User: The target is a SiaC family regulatory phosphoprotein domain-containing protein from Alphaproteobacteria.

Target sequence: MVEHIKIMGTRSSPTVECNPETLVLHLAGESYPENTFDFYKPIAAWLESVLDQDDDDRPVTLNVELAYLNTGSIKSMMDMLDRLDEAHEDGRVVKVIWLCDPDNERIIELAEELLEDVSLPYQIITD

Starting minibinder: HITKEDITRIAYRQFKELLKQDHPSEEDAGYIGSEVISKIFIAIYKKGEYKEEFDDLLESLQKEFVEEAQKKYLRRKNQ

Folding the sequences together gives this model.
């Protein structure tokens, strides 16, 4: 079925866990990988596989702890948010949680901007 | 209908305005260069006008703006 993805983060690329047991996609750290398309391709494919399973209606969670995203990472994030929003409109239970350092005004503004037009339930959490 | 020429014009206008501001560090000046491009990308994506052909232009402008912002910070600091 879907695999369990675990990617160790670096200074420029996030820690990633795509957990098939919980259906949580977790991203943490900073995101400006050398090849953004290649980095996010398997993550996006995992999400698509989870959302395309007709016989699985378990909630899907996107859990974001990113402090910085370059433009390519923003594109990948917006594509994933669009796909989650499509699933939500089709009746799938989904949610997005974005955890932000309260002193990081730039990431808070970005999270608000990316999430303002989605219809799915979300929380932007500042400590 | 946004074009590459429109994107370029908007990007340079916004970047020039931000370059007039006082910046506390070289790192912050670099972030300003990339922020201009990220804001433009988000705007065109939300309007449904994004095209993959814009990627090379946006990457090129971001690289140029980051380098120029950092160079201007260093020149101003040395005066």
């Amino acid at each position: 079925m879907v695999e369990h993805i675990k990617i160790m983060g670096t200074r420029s690329s996030p820690t990633v866990e795509c957990n098939p047991e919980t259906l949580v996609l977790h991203l943490a750290g900073e995101s400006y990988p050398e090849n953004t398309f290649d980095f996010y391709k398997p993550i996006a494919a995992w999400l698509e596989s989870v959302l395309d399973q007709d016989d699985d209606d378990r909630p899907v969670t996107l859990n974001v702890e990113l402090a910085y995203l370059n433009t390519g990472s923003i594109k990948s994030m917006m594509d994933m948010l669009d796909r989650l929003d499509e699933a939500h409109e089709d009746g799938r239970v989904v949610k997005v949680i974005w955890l932000c350092d309260p002193d990081n005004e730039r990431i808070i503004e970005l999270a608000e901007e990316l999430l303002e037009d989605v219809s799915l339930p979300y929380q932007i959490i500042t400590d | 209908h946004i074009t590459k020429e429109d994107i370029t014009r908007i990007a340079y206008r916004q970047f020039k305005e931000l370059l007039k501001q006082d910046h506390p560090s070289e790192e912050d000046a670099g972030y300003i260069g990339s922020e201009v491009i990220s804001k433009i990308f988000i705007a065109i994506y939300k309007k449904g006008e994004y095209k993959e052909e814009f990627d090379d232009l946006l990457e090129s402008l971001q690289k140029e703006f980051v380098e120029e912002a950092q160079k201007k910070y260093l020149r101003r600091k040395n005066q």

Advisor: All structures and binding outcomes here come from computational prediction rather than measurement.

User: What do D28Y and I42M do to the starting binder?

Advisor: Predicted affinity falls sharply, so the start remains the incumbent, the best design so far. Both positions are on the binder's second helix, where D28 forms a salt bridge with target R106 and I42 nestles against target I74, M78, E113 and L114. The variant has no reliable placement. Tyrosine removes a charge and methionine reshapes a hydrophobic contact, so either could be responsible.

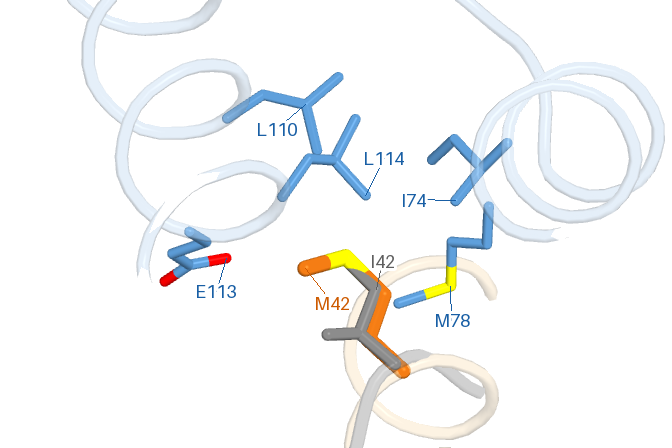
Binder I42M beside target I74, M78, E113 and L114, with the old side chain gray, the new one orange and target residues blue. The close-ups each come from a single predicted structure, whose polar contacts are dashed; only those that persist from model to model count as bonds in the text.

User: What about Y45K, on the same helix?

Advisor: This variant is predicted to bind worse and is set aside. Binder Y45 rests on target M78 and hydrogen-bonds to target D79 and D82. Lysine keeps the M78 contact but engages neither aspartate, which suggests that positive charge alone is insufficient here.

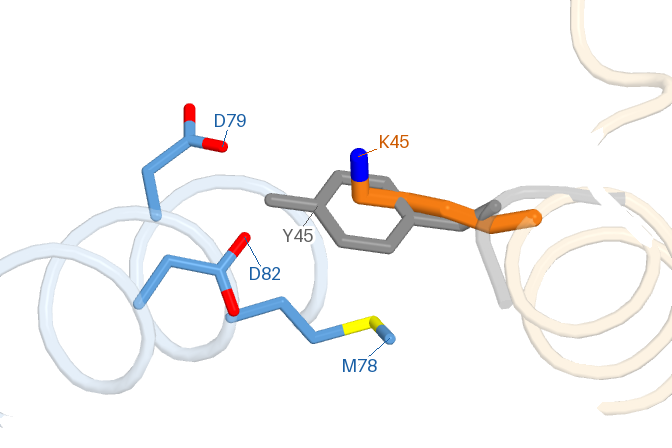
Binder Y45K with target M78, D79 and D82.

User: And F41Y together with Y45L?

Advisor: The pair makes a far poorer predicted binder, and the incumbent stays. Binder F41, also on the second helix, lies against target T71, I74 and K75. Tyrosine adds a hydroxyl that may not fit there, while leucine cannot supply Y45's hydrogen bonds. With no trustworthy bound structure, both explanations are inferences.

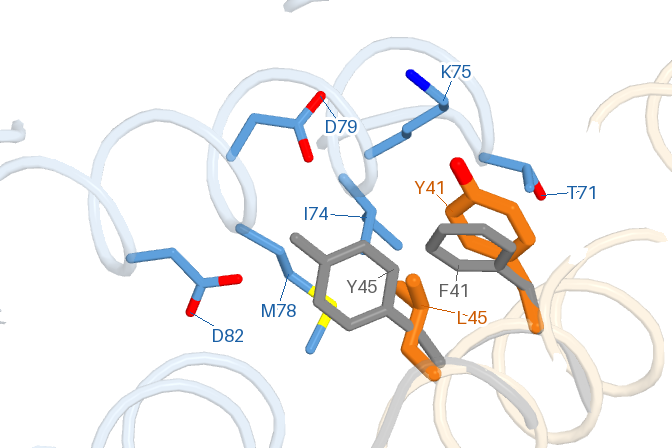
Binder F41Y and Y45L, overlaid on the incumbent's pose, with target T71, I74, K75, M78, D79 and D82.

User: How does the step with D28T and F41W fare?

Advisor: Predicted affinity is much lower, so neither is kept. Threonine lacks the charge that pairs binder D28 with target R106, and tryptophan may be too bulky for F41's place beside target I74. The variant's position is too uncertain to show new contacts.

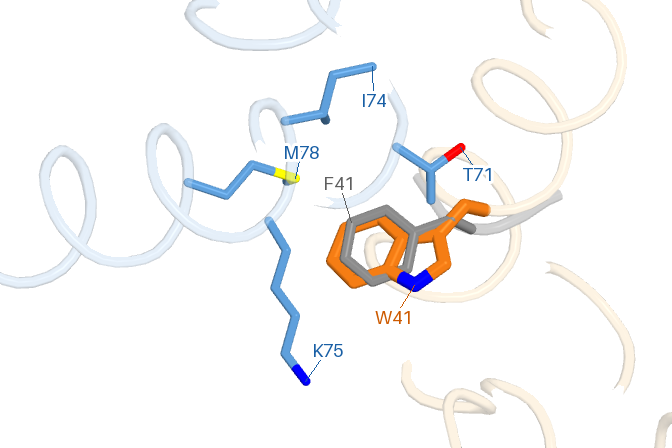
Binder F41W with target T71, I74, K75 and M78.

User: What happens with D28F and K46M?

Advisor: Together they are predicted to be very harmful and are dropped. Binder K46, on the second helix, touches target M78, hydrogen-bonds to the backbone of target E113 and forms salt bridges with target E116 and D117. The variant finds no convincing arrangement, plausibly because neutral side chains remove charge pairing at both ends of the helix.

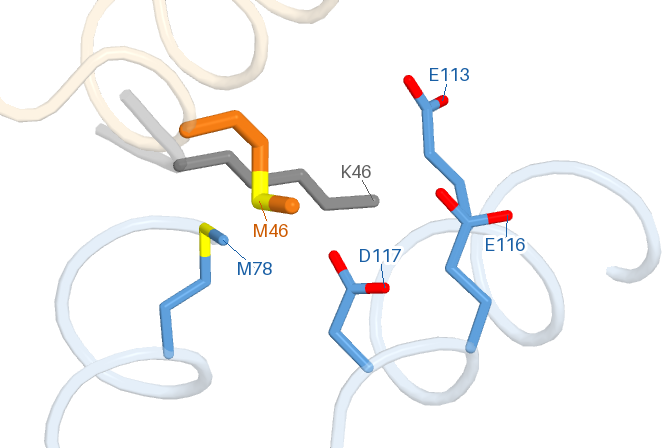
Binder K46M, overlaid on the incumbent's pose, with target M78, E113, E116 and D117.

User: What does I37P do alone?

Advisor: Predicted affinity falls, and I37 stays. Either residue only grazes target T71, so the contacts do not explain the result. Proline lacks a backbone amide hydrogen and may distort the second helix, which carries most of the binder's interface.

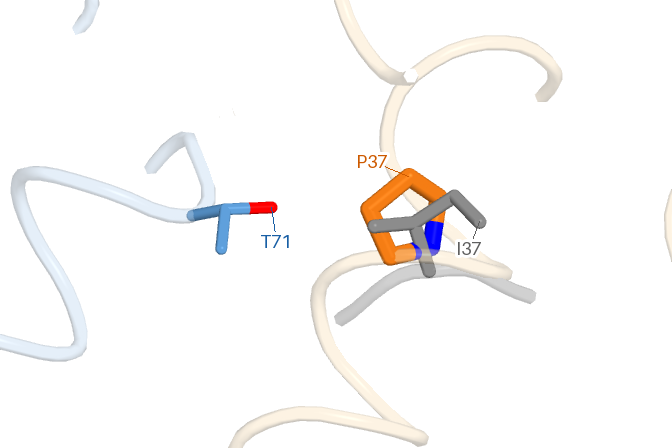
Binder I37P beside target T71.

User: And E35K with F41P?

Advisor: That design is predicted to bind far worse and is discarded, with no dependable model of the complex. Binder E35 only brushes target R106, but lysine could bring repulsion there. Proline removes the ring lying against target T71, I74 and K75, and may also bend the helix.

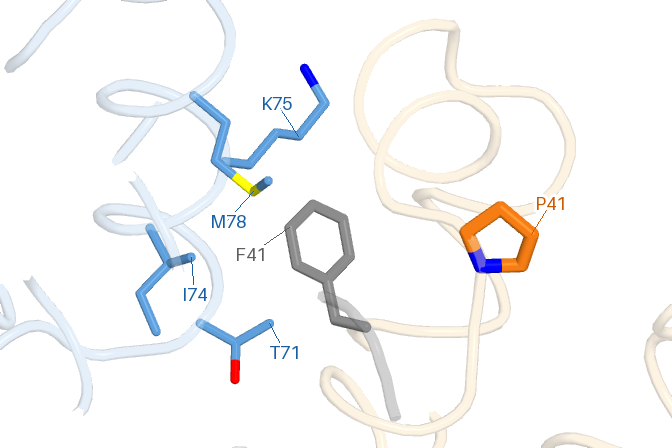
Binder F41P, overlaid on the incumbent's pose, with target T71, I74, K75 and M78.

User: How do Y31R and I42K compare with the incumbent?

Advisor: They give a much poorer predicted binder, so the incumbent holds. Binder Y31, on the second helix, leans against target Y68 and R106, where arginine might be repelled. Lysine at 42 would put a charge among target I74, M78 and L114. These are chemical expectations, since the variant cannot be placed reliably.

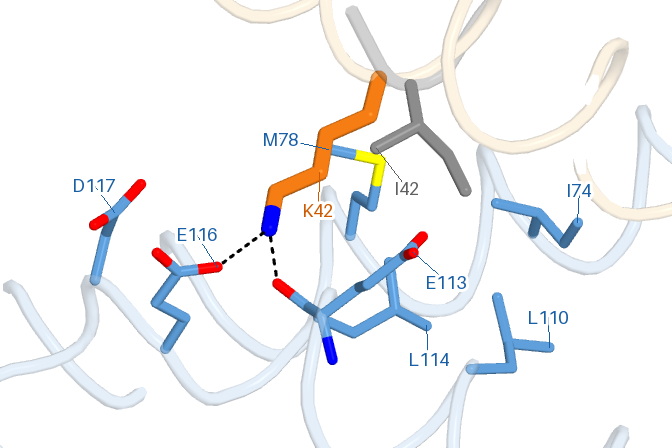
Binder I42K with target I74, M78, E113 and L114.

User: What about I42N by itself?

Advisor: Predicted affinity falls steeply, and I42 is retained. Isoleucine's contacts with target I74, M78, E113 and L114 give way to an ill-defined complex. Asparagine is similar in size but polar, so this single substitution suggests that the patch needs a hydrophobic partner.

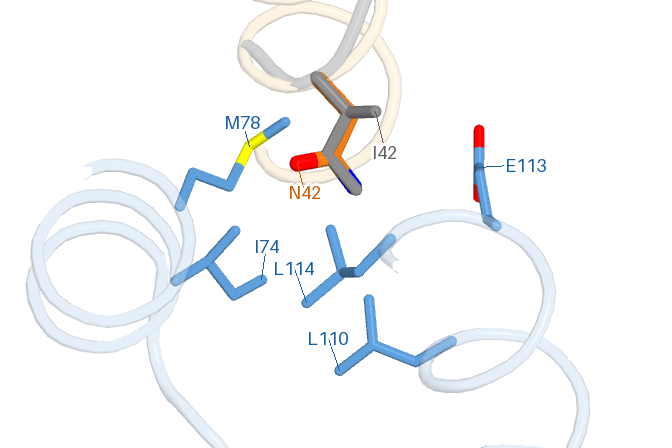
Binder I42N, overlaid on the incumbent's pose, with target I74, M78, E113 and L114.

User: What comes of Y31H plus K39E?

Advisor: The combination is predicted to be harmful and is not adopted. Histidine keeps the contact with target Y68, loses R106, and instead touches target Y32 and hydrogen-bonds to target E30. Further along the helix, K39E removes a salt bridge to target E113. Binder E27 gains links to target R11 and Y32 but approaches the like-charged E30, and binder K46 loses target D117. The losses apparently outweigh the gains, though neither substitution is isolated.

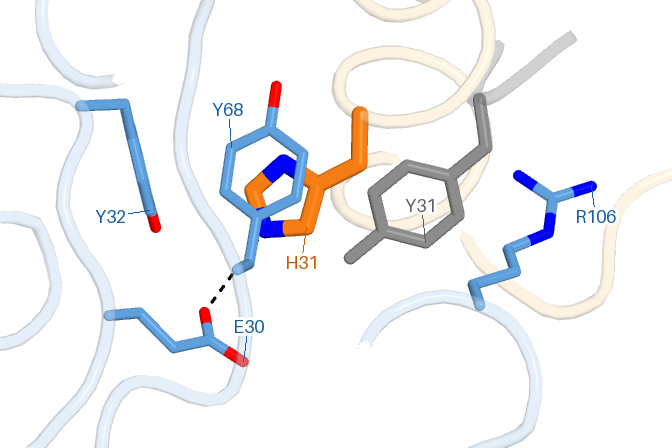
Binder Y31H with target E30, Y32, Y68 and R106.

User: And K72E, on the binder's third helix?

Advisor: It is predicted to be harmless, leaving affinity about the same, and the incumbent keeps its place. Neither side chain makes lasting contact with the target, which probably explains why the charge reversal is tolerated. A hydrogen bond appears between binder S34 and target Y68 without evident benefit.

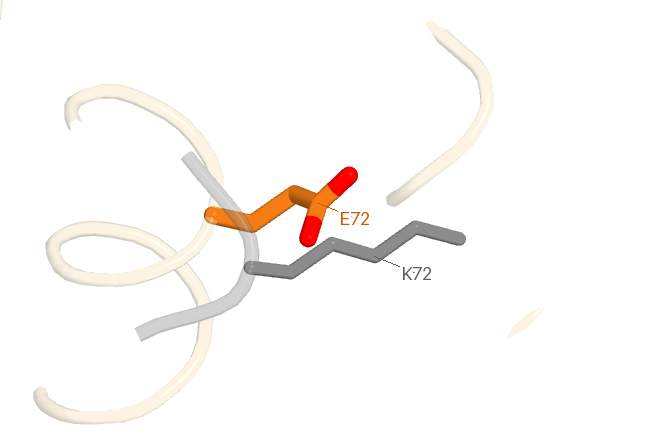
Binder K72E, with no target residue near enough to draw.

User: What is the result of Y31T and I42L?

Advisor: Predicted affinity is far lower, so both are left behind. No clear binding mode emerges. Threonine probably cannot cover target Y68 and R106 as the ring does, and leucine branches differently from isoleucine, which may spoil the fit against target I74 and L114.

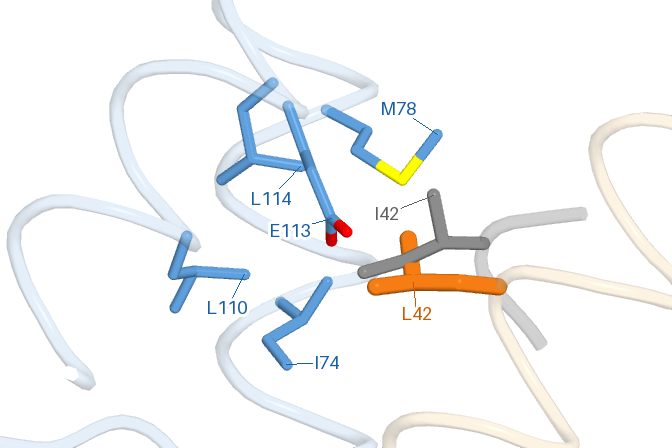
Binder I42L with target I74, M78, E113 and L114.

User: How about D28E with Y45R?

Advisor: This design is predicted to bind better and becomes the incumbent. Binder E28 preserves the salt bridge to target R106. R45 still lies against target M78, hydrogen-bonds to its backbone, and forms salt bridges with target D79 and D82 where tyrosine made hydrogen bonds. Arginine's broad charged group may span the aspartates in a way lysine does not, although D28E could share the credit. Elsewhere, binder I42 and K46 lose touch with M78, S34 hydrogen-bonds to target Y68, and binder E27 sits near the like-charged target E30.

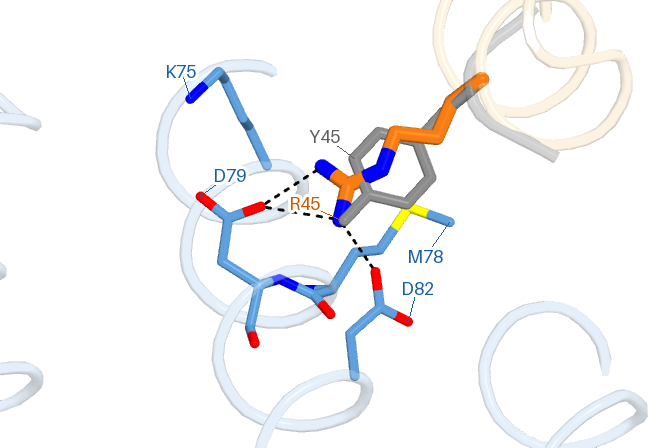
Binder Y45R with target K75, M78, D79 and D82.

User: From that incumbent, what do R45K and Q62S do?

Advisor: Predicted affinity falls a long way, so R45 and Q62 stay. Lysine holds on to target M78 and D79 but misses D82. Binder Q62, on the third helix, hydrogen-bonds to the backbone and side chain of target T71, whereas serine makes no stable contact. Both replacements may simply lack the reach.

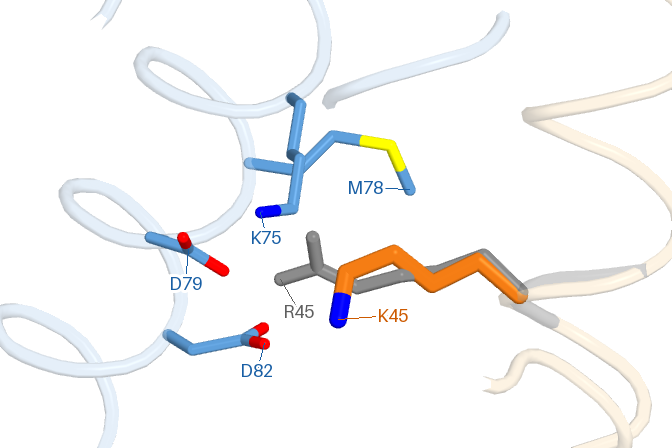
Binder R45K with target K75, M78, D79 and D82.

User: And the step combining L18V and E27K?

Advisor: Predicted affinity rises, and both are carried forward. On the second helix, E27K turns a like-charge encounter with target E30 into a salt bridge. That is the likelier cause, since neither leucine nor valine at 18, on the first helix, steadily touches the target, but the two are not tested apart. The gain comes despite binder K39 losing its salt bridge to target E113.

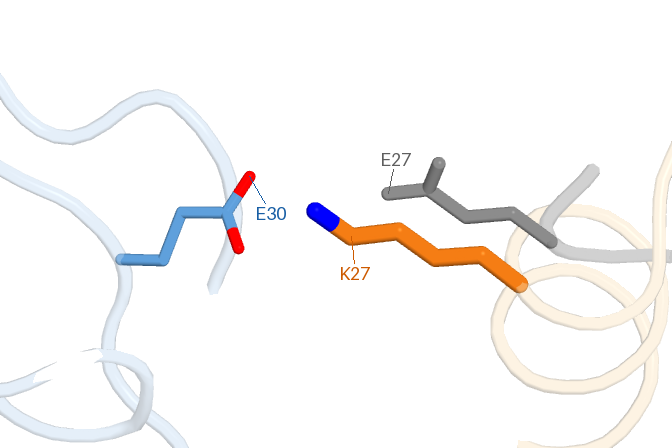
Binder E27K beside target E30.

User: What does I42L do on its own in this background?

Advisor: It is predicted to bind far worse, and isoleucine stays. Leucine touches target M78 in place of I74, E113 and L114. Binder K46 also loses its hydrogen bond to the target E113 backbone and its salt bridge to D117. Because the two side chains are isomers, shape seems to matter here as well as hydrophobicity.

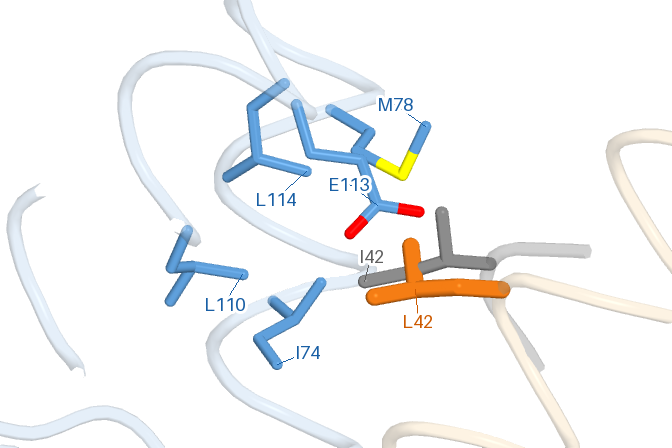
Binder I42L with target I74, M78, L110, E113 and L114.

User: What about Q62E?

Advisor: The result is a better predicted binder, which takes over as incumbent. Glutamate keeps glutamine's hydrogen bonds to the backbone and side chain of target T71 and adds close packing against it. A carboxylate of the same length may accept those bonds more strongly.

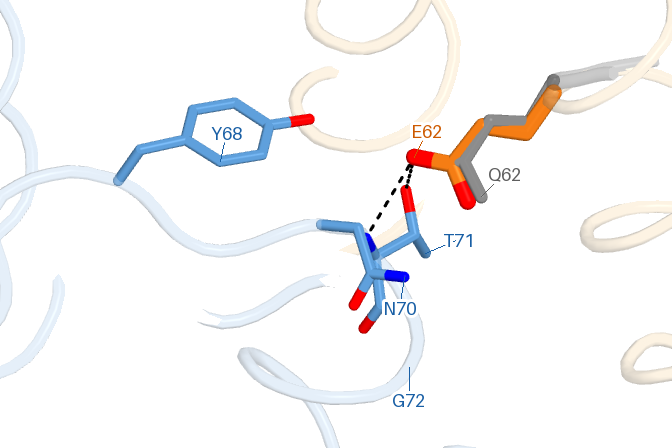
Binder Q62E with target Y68, N70, T71 and G72.

User: And F41D with R45L?

Advisor: These substitutions are predicted to be severely harmful, leaving the incumbent unchanged. Aspartate puts a small charged group where the ring meets target T71, I74 and K75, and leucine cannot form arginine's salt bridges to target D79 and D82. Either could explain why the variant has no settled position.

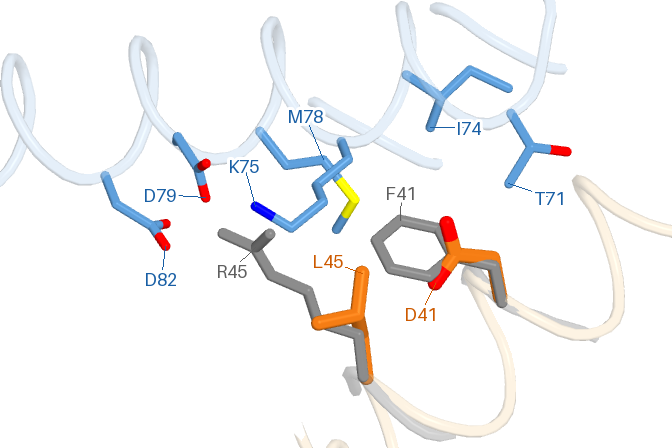
Binder F41D and R45L, overlaid on the incumbent's pose, with target T71, I74, K75, M78, D79 and D82.

User: Which design ranks highest overall?

Advisor: The one carrying L18V, E27K, D28E, Y45R and Q62E. It is predicted to bind far better than the start, with a confidently modelled interface.

Its sequence: HITKEDITRIAYRQFKEVLKQDHPSEKEAGYIGSEVISKIFIAIRKKGEYKEEFDDLLESLEKEFVEEAQKKYLRRKNQ

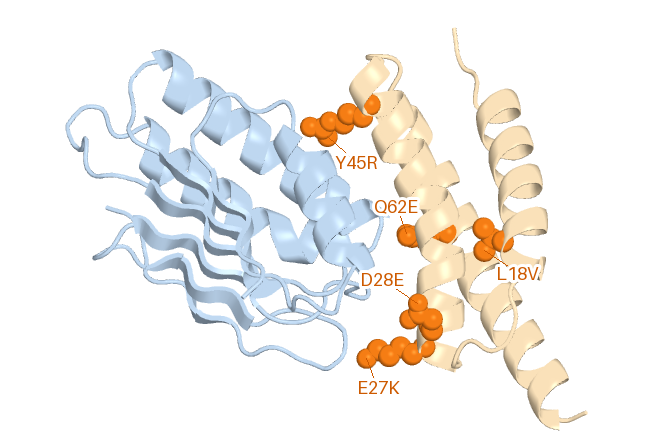
The whole final complex, with the target pale blue, the binder pale orange and side chains that differ from the start as orange spheres.

User: What does this target want from a binder?

Advisor: The predictions favor a helix with a closely fitted hydrophobic center: binder F41 against target T71, I74 and K75, and binder I42 against target I74, E113 and L114. The case for isoleucine is direct, since asparagine and even leucine each greatly lower predicted affinity. Every design replacing F41, or the Y31 ring beside target Y68, also ranks lower, though always with a second substitution.

Around that center, they favor complementary charges with enough reach: binder K27 for target E30, an acid at 28 for target R106, arginine at 45 for target D79 and D82, and K46 for target E116 and D117. From the third helix, glutamate at 62 suits target T71.

The predictions argue against proline in the interface helix, polar or reshaped side chains at the center, lysine at 45, and probably an acid facing target E30.